The target is the uncharacterized Escherichia coli protein YebV: MKTSVRIGAFEIDDGELHGESPGDRTLTIPCKSDPDLCMQLDAWDAETSIPALLNGEHSVLYRTRYDQQSDAWIMRLA

The starting minibinder is: MEEVIRELSEEFSPLTQMLIFILAYILKRNPGRAEEIIREQGLNERQVEFVREFAREMSDEELLREIEEYYEELKGLISSRFMRELLREARQ

Co-folded model of the target and the binder:
């Protein structure tokens, strides 16, 4: 499902939300959408909670891994 | 050194990997400027650790080779304003 994502001053409209159950959902953030956001995500560690708005709704993200094949960050929703 | 580079590639996106090599190159030639950029851009401790280790262990020529390889793979993505300015500065 396509998702608008706002993290701090960064905003993209092509995030991809996956999963059906709370606790099992992931968000894909393409690096091409905002390379500066991509590099900022590299600077955060997996333990840092990242407040975000997903389609205007508050969520908390954790960085899980960078997927080189898709050039995207895979985030876990708390 | 090859193990350290592999670790880098597992932790960060390719643009950040390129950034780290560029900063290592700048650190060897202009330490004060590199430290300034590190502070301004908010690199985390892990990224700084890679920058310093590569600057200490790799020659200028080895660093430039890595940077060139990343540039060739990523030139379609080097639209980032920050990366373009940093590449320009490294060439000074």
């Amino acid at each position: 499902m396509k998702t608008s994502v706002r993290i701090g001053a960064f905003e993209i409209d092509d995030g991809e939300l996956h999963g059906e159950s709370p606790g099992d959902r992931t968000l894909t953030i393409p690096c091409k959408s905002d390379p500066d956001l991509c590099m900022q995500l590299d600077a955060w560690d997996a333990e840092t909670s990242i407040p975000a708005l997903l389609n205007g709704e508050h969520s908390v993200l954790y960085r899980t891994r960078y997927d080189q094949q898709s050039d995207a960050w895979i985030m876990r929703l708390a | 050194m090859e193990e350290v580079i592999r670790e880098l590639s597992e932790e960060f996106s390719p643009l950040t990997q390129m950034l780290i090599f560029i900063l290592a190159y700048i650190l060897k030639r202009n330490p004060g400027r590199a430290e300034e950029i590190i502070r301004e851009q908010g690199l985390n401790e892990r990224q700084v650790e890679f920058v310093r280790e590569f600057a200490r262990e790799m020659s200028d020529e080895e660093l430039l080779r890595e940077i060139e390889e990343y540039y060739e793979e990523l030139k379609g993505l080097i639209s980032s304003r920050f990366m373009r300015e940093l590449l320009r500065e490294a060439r000074q």

All structures here are modeled, and the effects on binding are estimates drawn from them, untested by experiment.

The first variant is p.Phe12Lys + p.Ser13Phe + p.Ser80Trp + p.Phe82Arg, which changes three loop residues and one in helix 6. The starting design, the initial baseline, has no reliable placement on YebV, so the old residues have no assignable contacts. Predicted binding is weaker. The variant cannot be placed reliably either, leaving the difference unexplained.

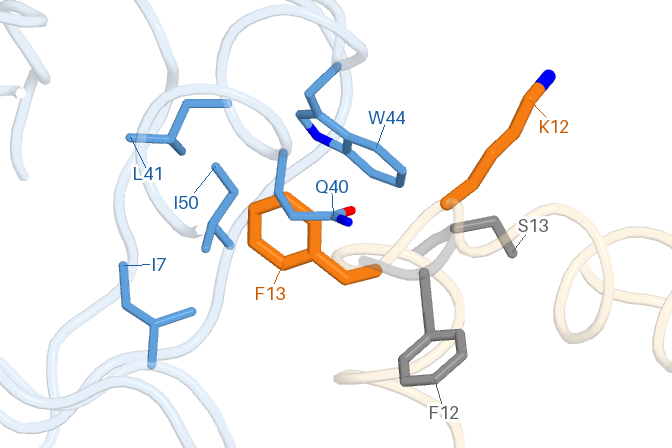
The p.Ser13Phe + p.Phe12Lys substitutions, with the old binder overlaid on the new pose, show old side chains in gray, new ones in orange and target Ile7, Gln40, Leu41, Trp44 and Ile50 in blue. These views use one predicted model apiece and draw its polar contacts as dashes; only those that persist from model to model count as bonds in the text.

Again on the starting design, p.Ser9Gly + p.Thr16Ser shrinks one residue in helix 1 and one in helix 2, neither with established contacts. Predicted binding becomes much stronger, and this variant is the new baseline. The binder now has a defined pose, in which its Gly9 backbone hydrogen-bonds to target Gln68 and its Ser16 hydrogen-bonds to and rests against target Asp42. Serine keeps threonine's hydroxyl without the methyl group, which may ease its approach to Asp42, but the two substitutions share the credit.

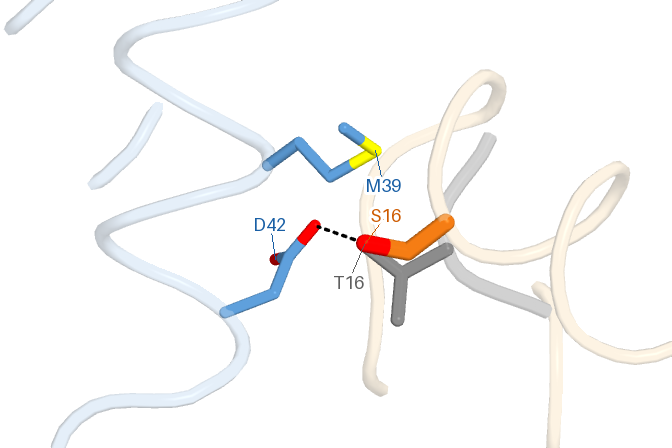
The p.Thr16Ser substitution is shown with target Met39 and Asp42.

Next comes p.Glu10Asn + p.Glu11Val + p.Asn44Lys + p.Gln47Ile. Both helix 1 glutamates graze the target around Tyr66, loop residue Asn44 hydrogen-bonds to the backbone of target Asp42, and Gln47 in helix 4 lies against target Ala43. The result is much weaker predicted binding, so the baseline stays. No dependable pose remains. Losing the Asn44 bond is a plausible cause, though any of the four changes could contribute.

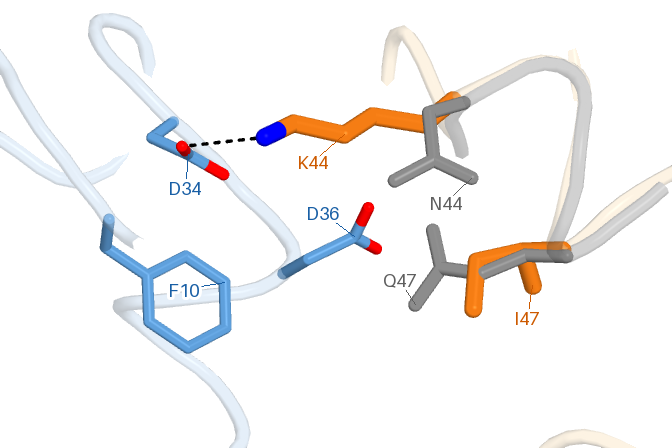
An overlay shows p.Asn44Lys + p.Gln47Ile with target Phe10, Asp34 and Asp36.

In p.Leu15Met + p.Ile22Met + p.Ala90Val, only Leu15 in helix 2 starts with steady contacts, against target Pro35, Asp36 and Met39. Predicted binding is stronger, and all three substitutions join the baseline. Binder Met15 sits against target Pro35 and Met39 but no longer Asp36. Its flexible, unbranched side chain may fit this nonpolar patch better, although Met22 in helix 2 and Val90 in helix 6 could help indirectly.

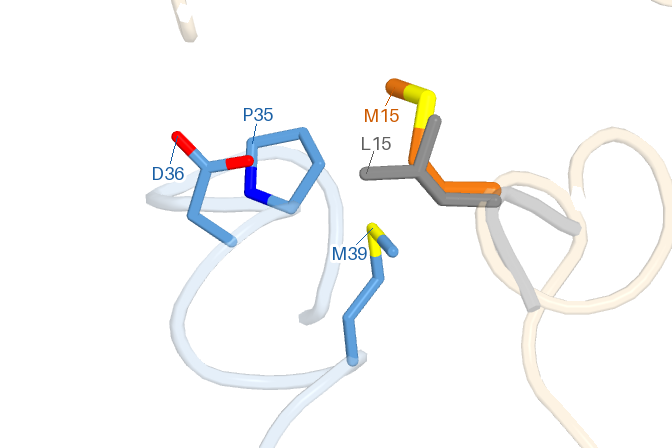
The p.Leu15Met substitution appears with target Pro35, Asp36 and Met39.

The variant p.Ile38Val + p.Arg81Ala + p.Arg84Lys alters one residue in helix 3 and two in helix 6, none in sustained contact with YebV. Predicted binding weakens, and the variant is dropped. The new residues also stay off the target, yet the bond from binder Gly9 to target Gln68 disappears, which suggests an indirect shift in how the binder sits.

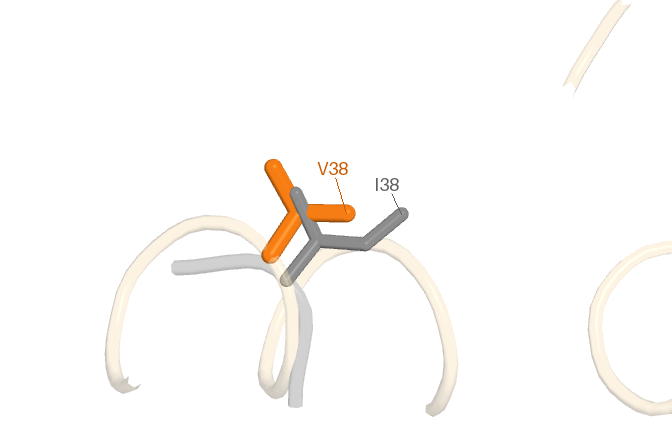
The p.Ile38Val site is shown, with no target residue near enough to draw.

With p.Met15Glu + p.Ser16Thr + p.Phe50Tyr, the changes fall on the methionine covering target Pro35 and Met39, the serine bonded to target Asp42, and a helix 4 residue without steady contacts. Predicted binding is far weaker, and the baseline is kept. The pose becomes uncertain. A carboxylate is probably ill suited to the nonpolar patch, especially beside acidic target Asp36, and threonine restores a methyl group that may crowd Asp42.

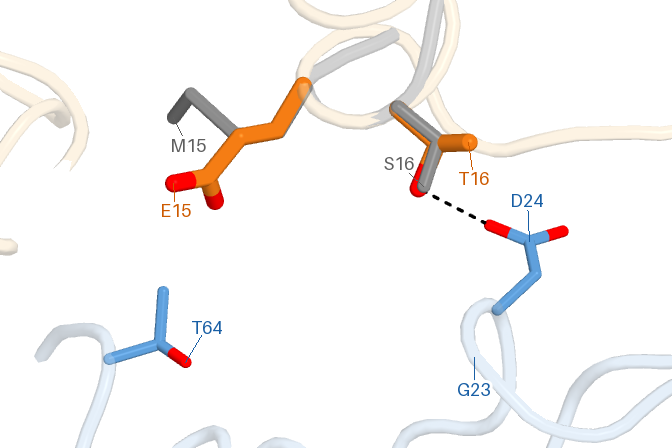
An overlay shows p.Ser16Thr + p.Met15Glu with target Gly23, Asp24 and Thr64.

The next variant is p.Glu10Arg + p.Asn44Phe + p.Leu77Tyr. In the baseline, Glu10 brushes target Tyr66 and Gln68, Asn44 bonds to the target Asp42 backbone, and Leu77 in helix 5 leans on target Lys32 and Pro35. Much weaker predicted binding rules this set out. The model no longer settles on a placement. Phenylalanine's side chain cannot form asparagine's hydrogen bond, and tyrosine may be too bulky in place of leucine.

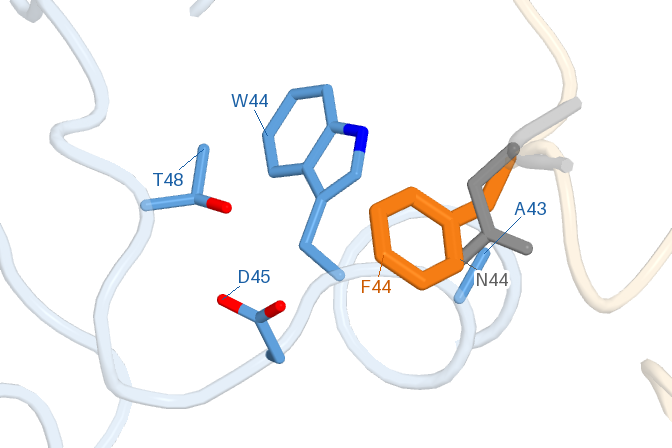
The p.Asn44Phe site is overlaid, with target Ala43, Trp44, Asp45 and Thr48 drawn.

In p.Phe12His + p.Ser16Arg + p.Gln47Phe + p.Ser80Arg, the original Phe12 and Ser16 both touch target Asp42, Gln47 meets target Ala43, and Ser80 just reaches target Asp36. Predicted binding comes out much weaker, and nothing is carried forward. New contacts cannot be assigned with confidence. Although arginine complements an acidic surface in charge, it probably cannot reproduce the short hydrogen-bonding reach of Ser16.

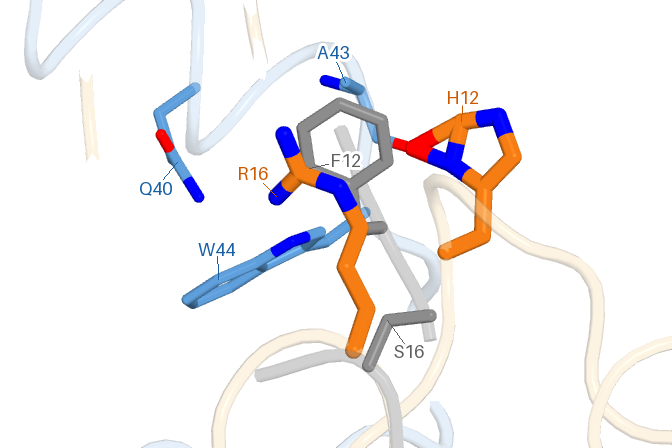
Target Gln40, Ala43 and Trp44 accompany an overlay of p.Phe12His + p.Ser16Arg.

Three loop residues change in p.Phe12Trp + p.Ser13Lys + p.Ser79Asn. Binder Phe12 rests on target Asp42, while Ser13 hydrogen-bonds to that aspartate through both backbone and side chain and touches target Tyr66. Binder Ser79 bonds to target Asp36. This variant has far weaker predicted binding and is set aside. Its pose is unresolved, possibly because the longer replacements disrupt the close pairing of serines with aspartates.

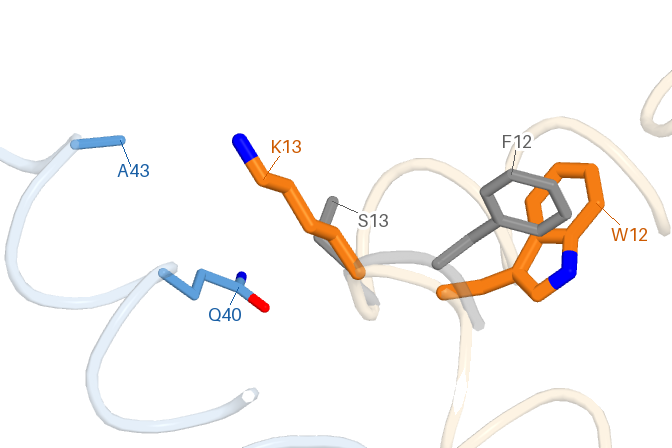
An overlay presents p.Ser13Lys + p.Phe12Trp with target Gln40 and Ala43.

The set p.Ile38Val + p.Gly76Glu + p.Arg81Leu + p.Arg84Lys spans helices 3, 5 and 6, at positions with no lasting target contact. Predicted binding is much weaker, leaving the baseline in place. The binder loses its defined pose, which direct contacts do not explain. The changes do make it more negative, which might matter opposite the target's aspartates.

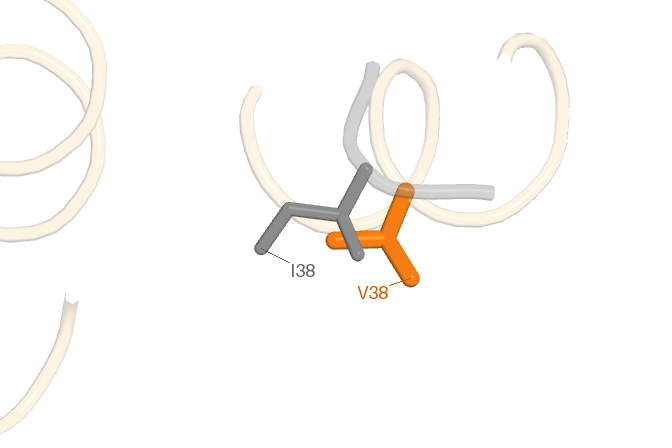
The p.Ile38Val site is overlaid, with no target residue within drawing range.

The variant p.Phe12His + p.Ser13Arg + p.Met15Phe + p.Ser16His rewrites the stretch entering helix 2. Binder Phe12, Ser13 and Ser16 gather around target Asp42, and Met15 covers target Pro35 and Met39. Predicted binding turns far weaker, and the set is discarded. No trustworthy pose emerges. Replacing both small hydroxyl side chains with large ones likely dismantles the hydrogen bonds around Asp42.

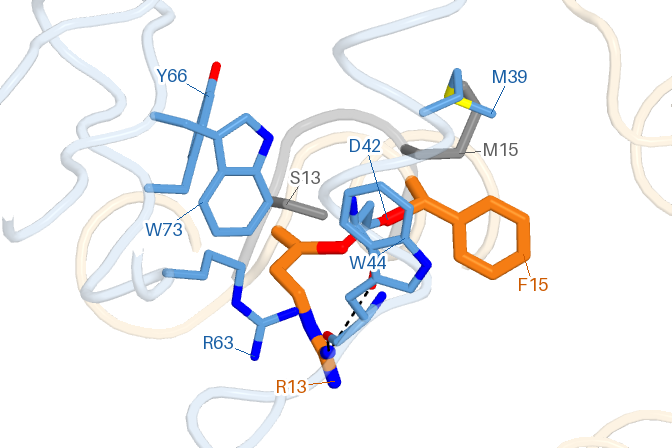
An overlay shows p.Ser13Arg + p.Met15Phe with target Met39, Asp42, Trp44, Arg63, Tyr66 and Trp73.

In p.Pro14Val + p.Asn44Arg, the helix 2 proline starts against target Asp71 and the asparagine is bonded to the target Asp42 backbone. Predicted binding is much weaker, so neither substitution is kept. Binder Val14 still touches target Asp71 and adds a backbone hydrogen bond to it. Binder Arg44 bonds to the backbone of target Ala43 and lies against Ala43 and Asp45, and binder Ser13 gains contact with target Cys31. However, binder Gly9 and Ser79 lose their bonds to target Gln68 and Asp36, respectively. The new contacts may come at the price of a poorer overall fit.

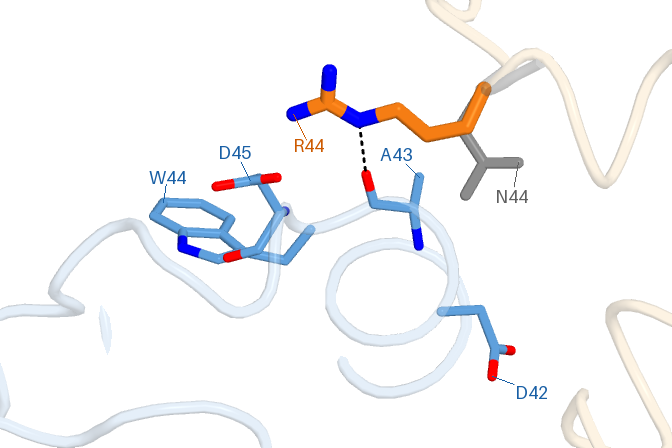
The p.Asn44Arg substitution is drawn with target Asp42, Ala43, Trp44 and Asp45.

The substitutions p.Glu35Arg + p.Glu57Gly + p.Ser59Thr + p.Glu66Lys affect glutamates in helices 3, 4 and 5 and a loop serine, none steadily touching YebV. Predicted binding is slightly stronger, making this the baseline. The new residues form no steady target contacts either. A less negative binder may suit the acidic site, but that is an inference from a small gain.

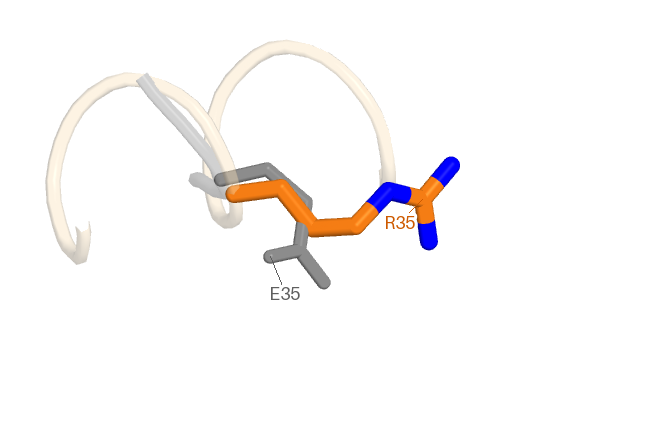
The p.Glu35Arg site appears without any target residue close enough to draw.

On this baseline, p.Ile38Val + p.Val51Ile + p.Gly76Pro changes residues in helices 3, 4 and 5 that lack persistent target contacts. Predicted binding is essentially unchanged, and the baseline stands. The new residues remain off the interface. Elsewhere, binder Asn44 gains packing and a hydrogen bond to the backbone at target Ala43, while binder Pro14, Leu77 and Ser79 lose their respective interactions with target Asp71, Pro35 and Asp36. These shifts may offset one another. Valine at position 38 is tolerated here, so it need not be what hurts the earlier variants containing it.

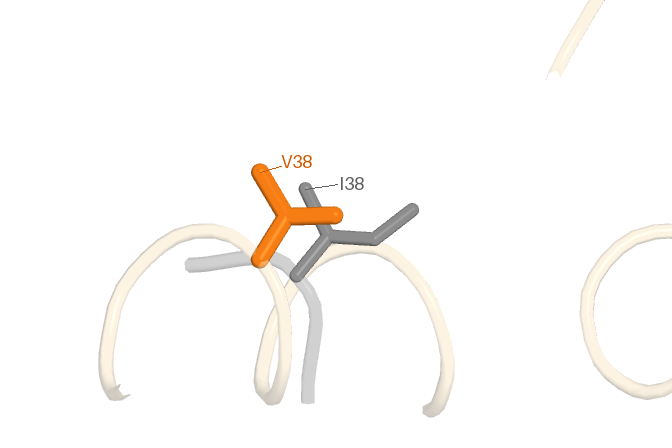
The p.Ile38Val substitution is shown, with no target residue in drawing range.

The best design overall carries p.Ser9Gly + p.Leu15Met + p.Thr16Ser + p.Ile22Met + p.Glu35Arg + p.Glu57Gly + p.Ser59Thr + p.Glu66Lys + p.Ala90Val. Its predicted binding is much stronger than that of the starting design, and its interface is modeled with confidence.

Its sequence is: MEEVIRELGEEFSPMSQMLIFMLAYILKRNPGRAREIIREQGLNERQVEFVREFARGMTDEELLRKIEEYYEELKGLISSRFMRELLREVRQ

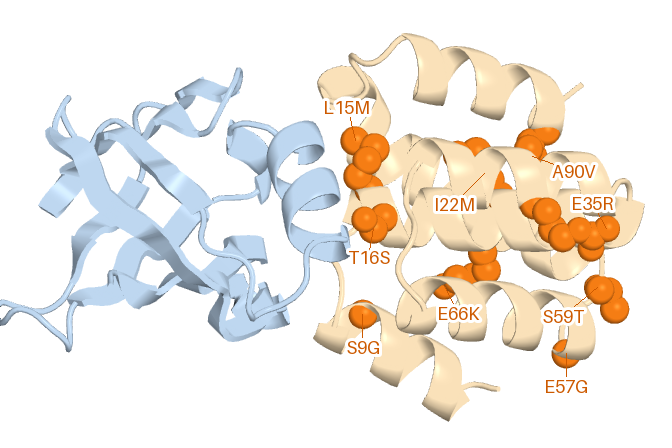
The final complex shows the target in pale blue and the binder in pale orange, with side chains that differ from the start as orange spheres.

The predictions favor a binder organized around target Asp42. Small hydroxyl side chains at binder Ser13 and Ser16 hydrogen-bond to it, the aromatic Phe12 rests against it, and the short amide of Asn44 reaches its backbone. Nearby, target Pro35 and Met39 take nonpolar, nonaromatic partners, with binder Met15 on both, Leu77 on the proline and Met83 on the methionine. Binder Pro14 against target Asp71, Ser13 against target Tyr66 and the hydrogen bond from Ser79 to target Asp36 complete the interface. Binder Gly9 is worth retaining because it arrives with Ser16 in the large predicted gain, although its bond to target Gln68 is not among the final contacts.

The predictions disfavor variants with larger residues at binder positions 13 and 16, long or aromatic replacements for Asn44, or glutamate or phenylalanine at position 15. Each of these comes bundled with other substitutions, so the individual costs remain uncertain. Despite the site's acidity, every variant placing lysine or arginine at a contacting position has weaker predicted binding. Added positive charge looks modestly useful only away from the interface, with the compact polar contacts around target Asp42 left intact.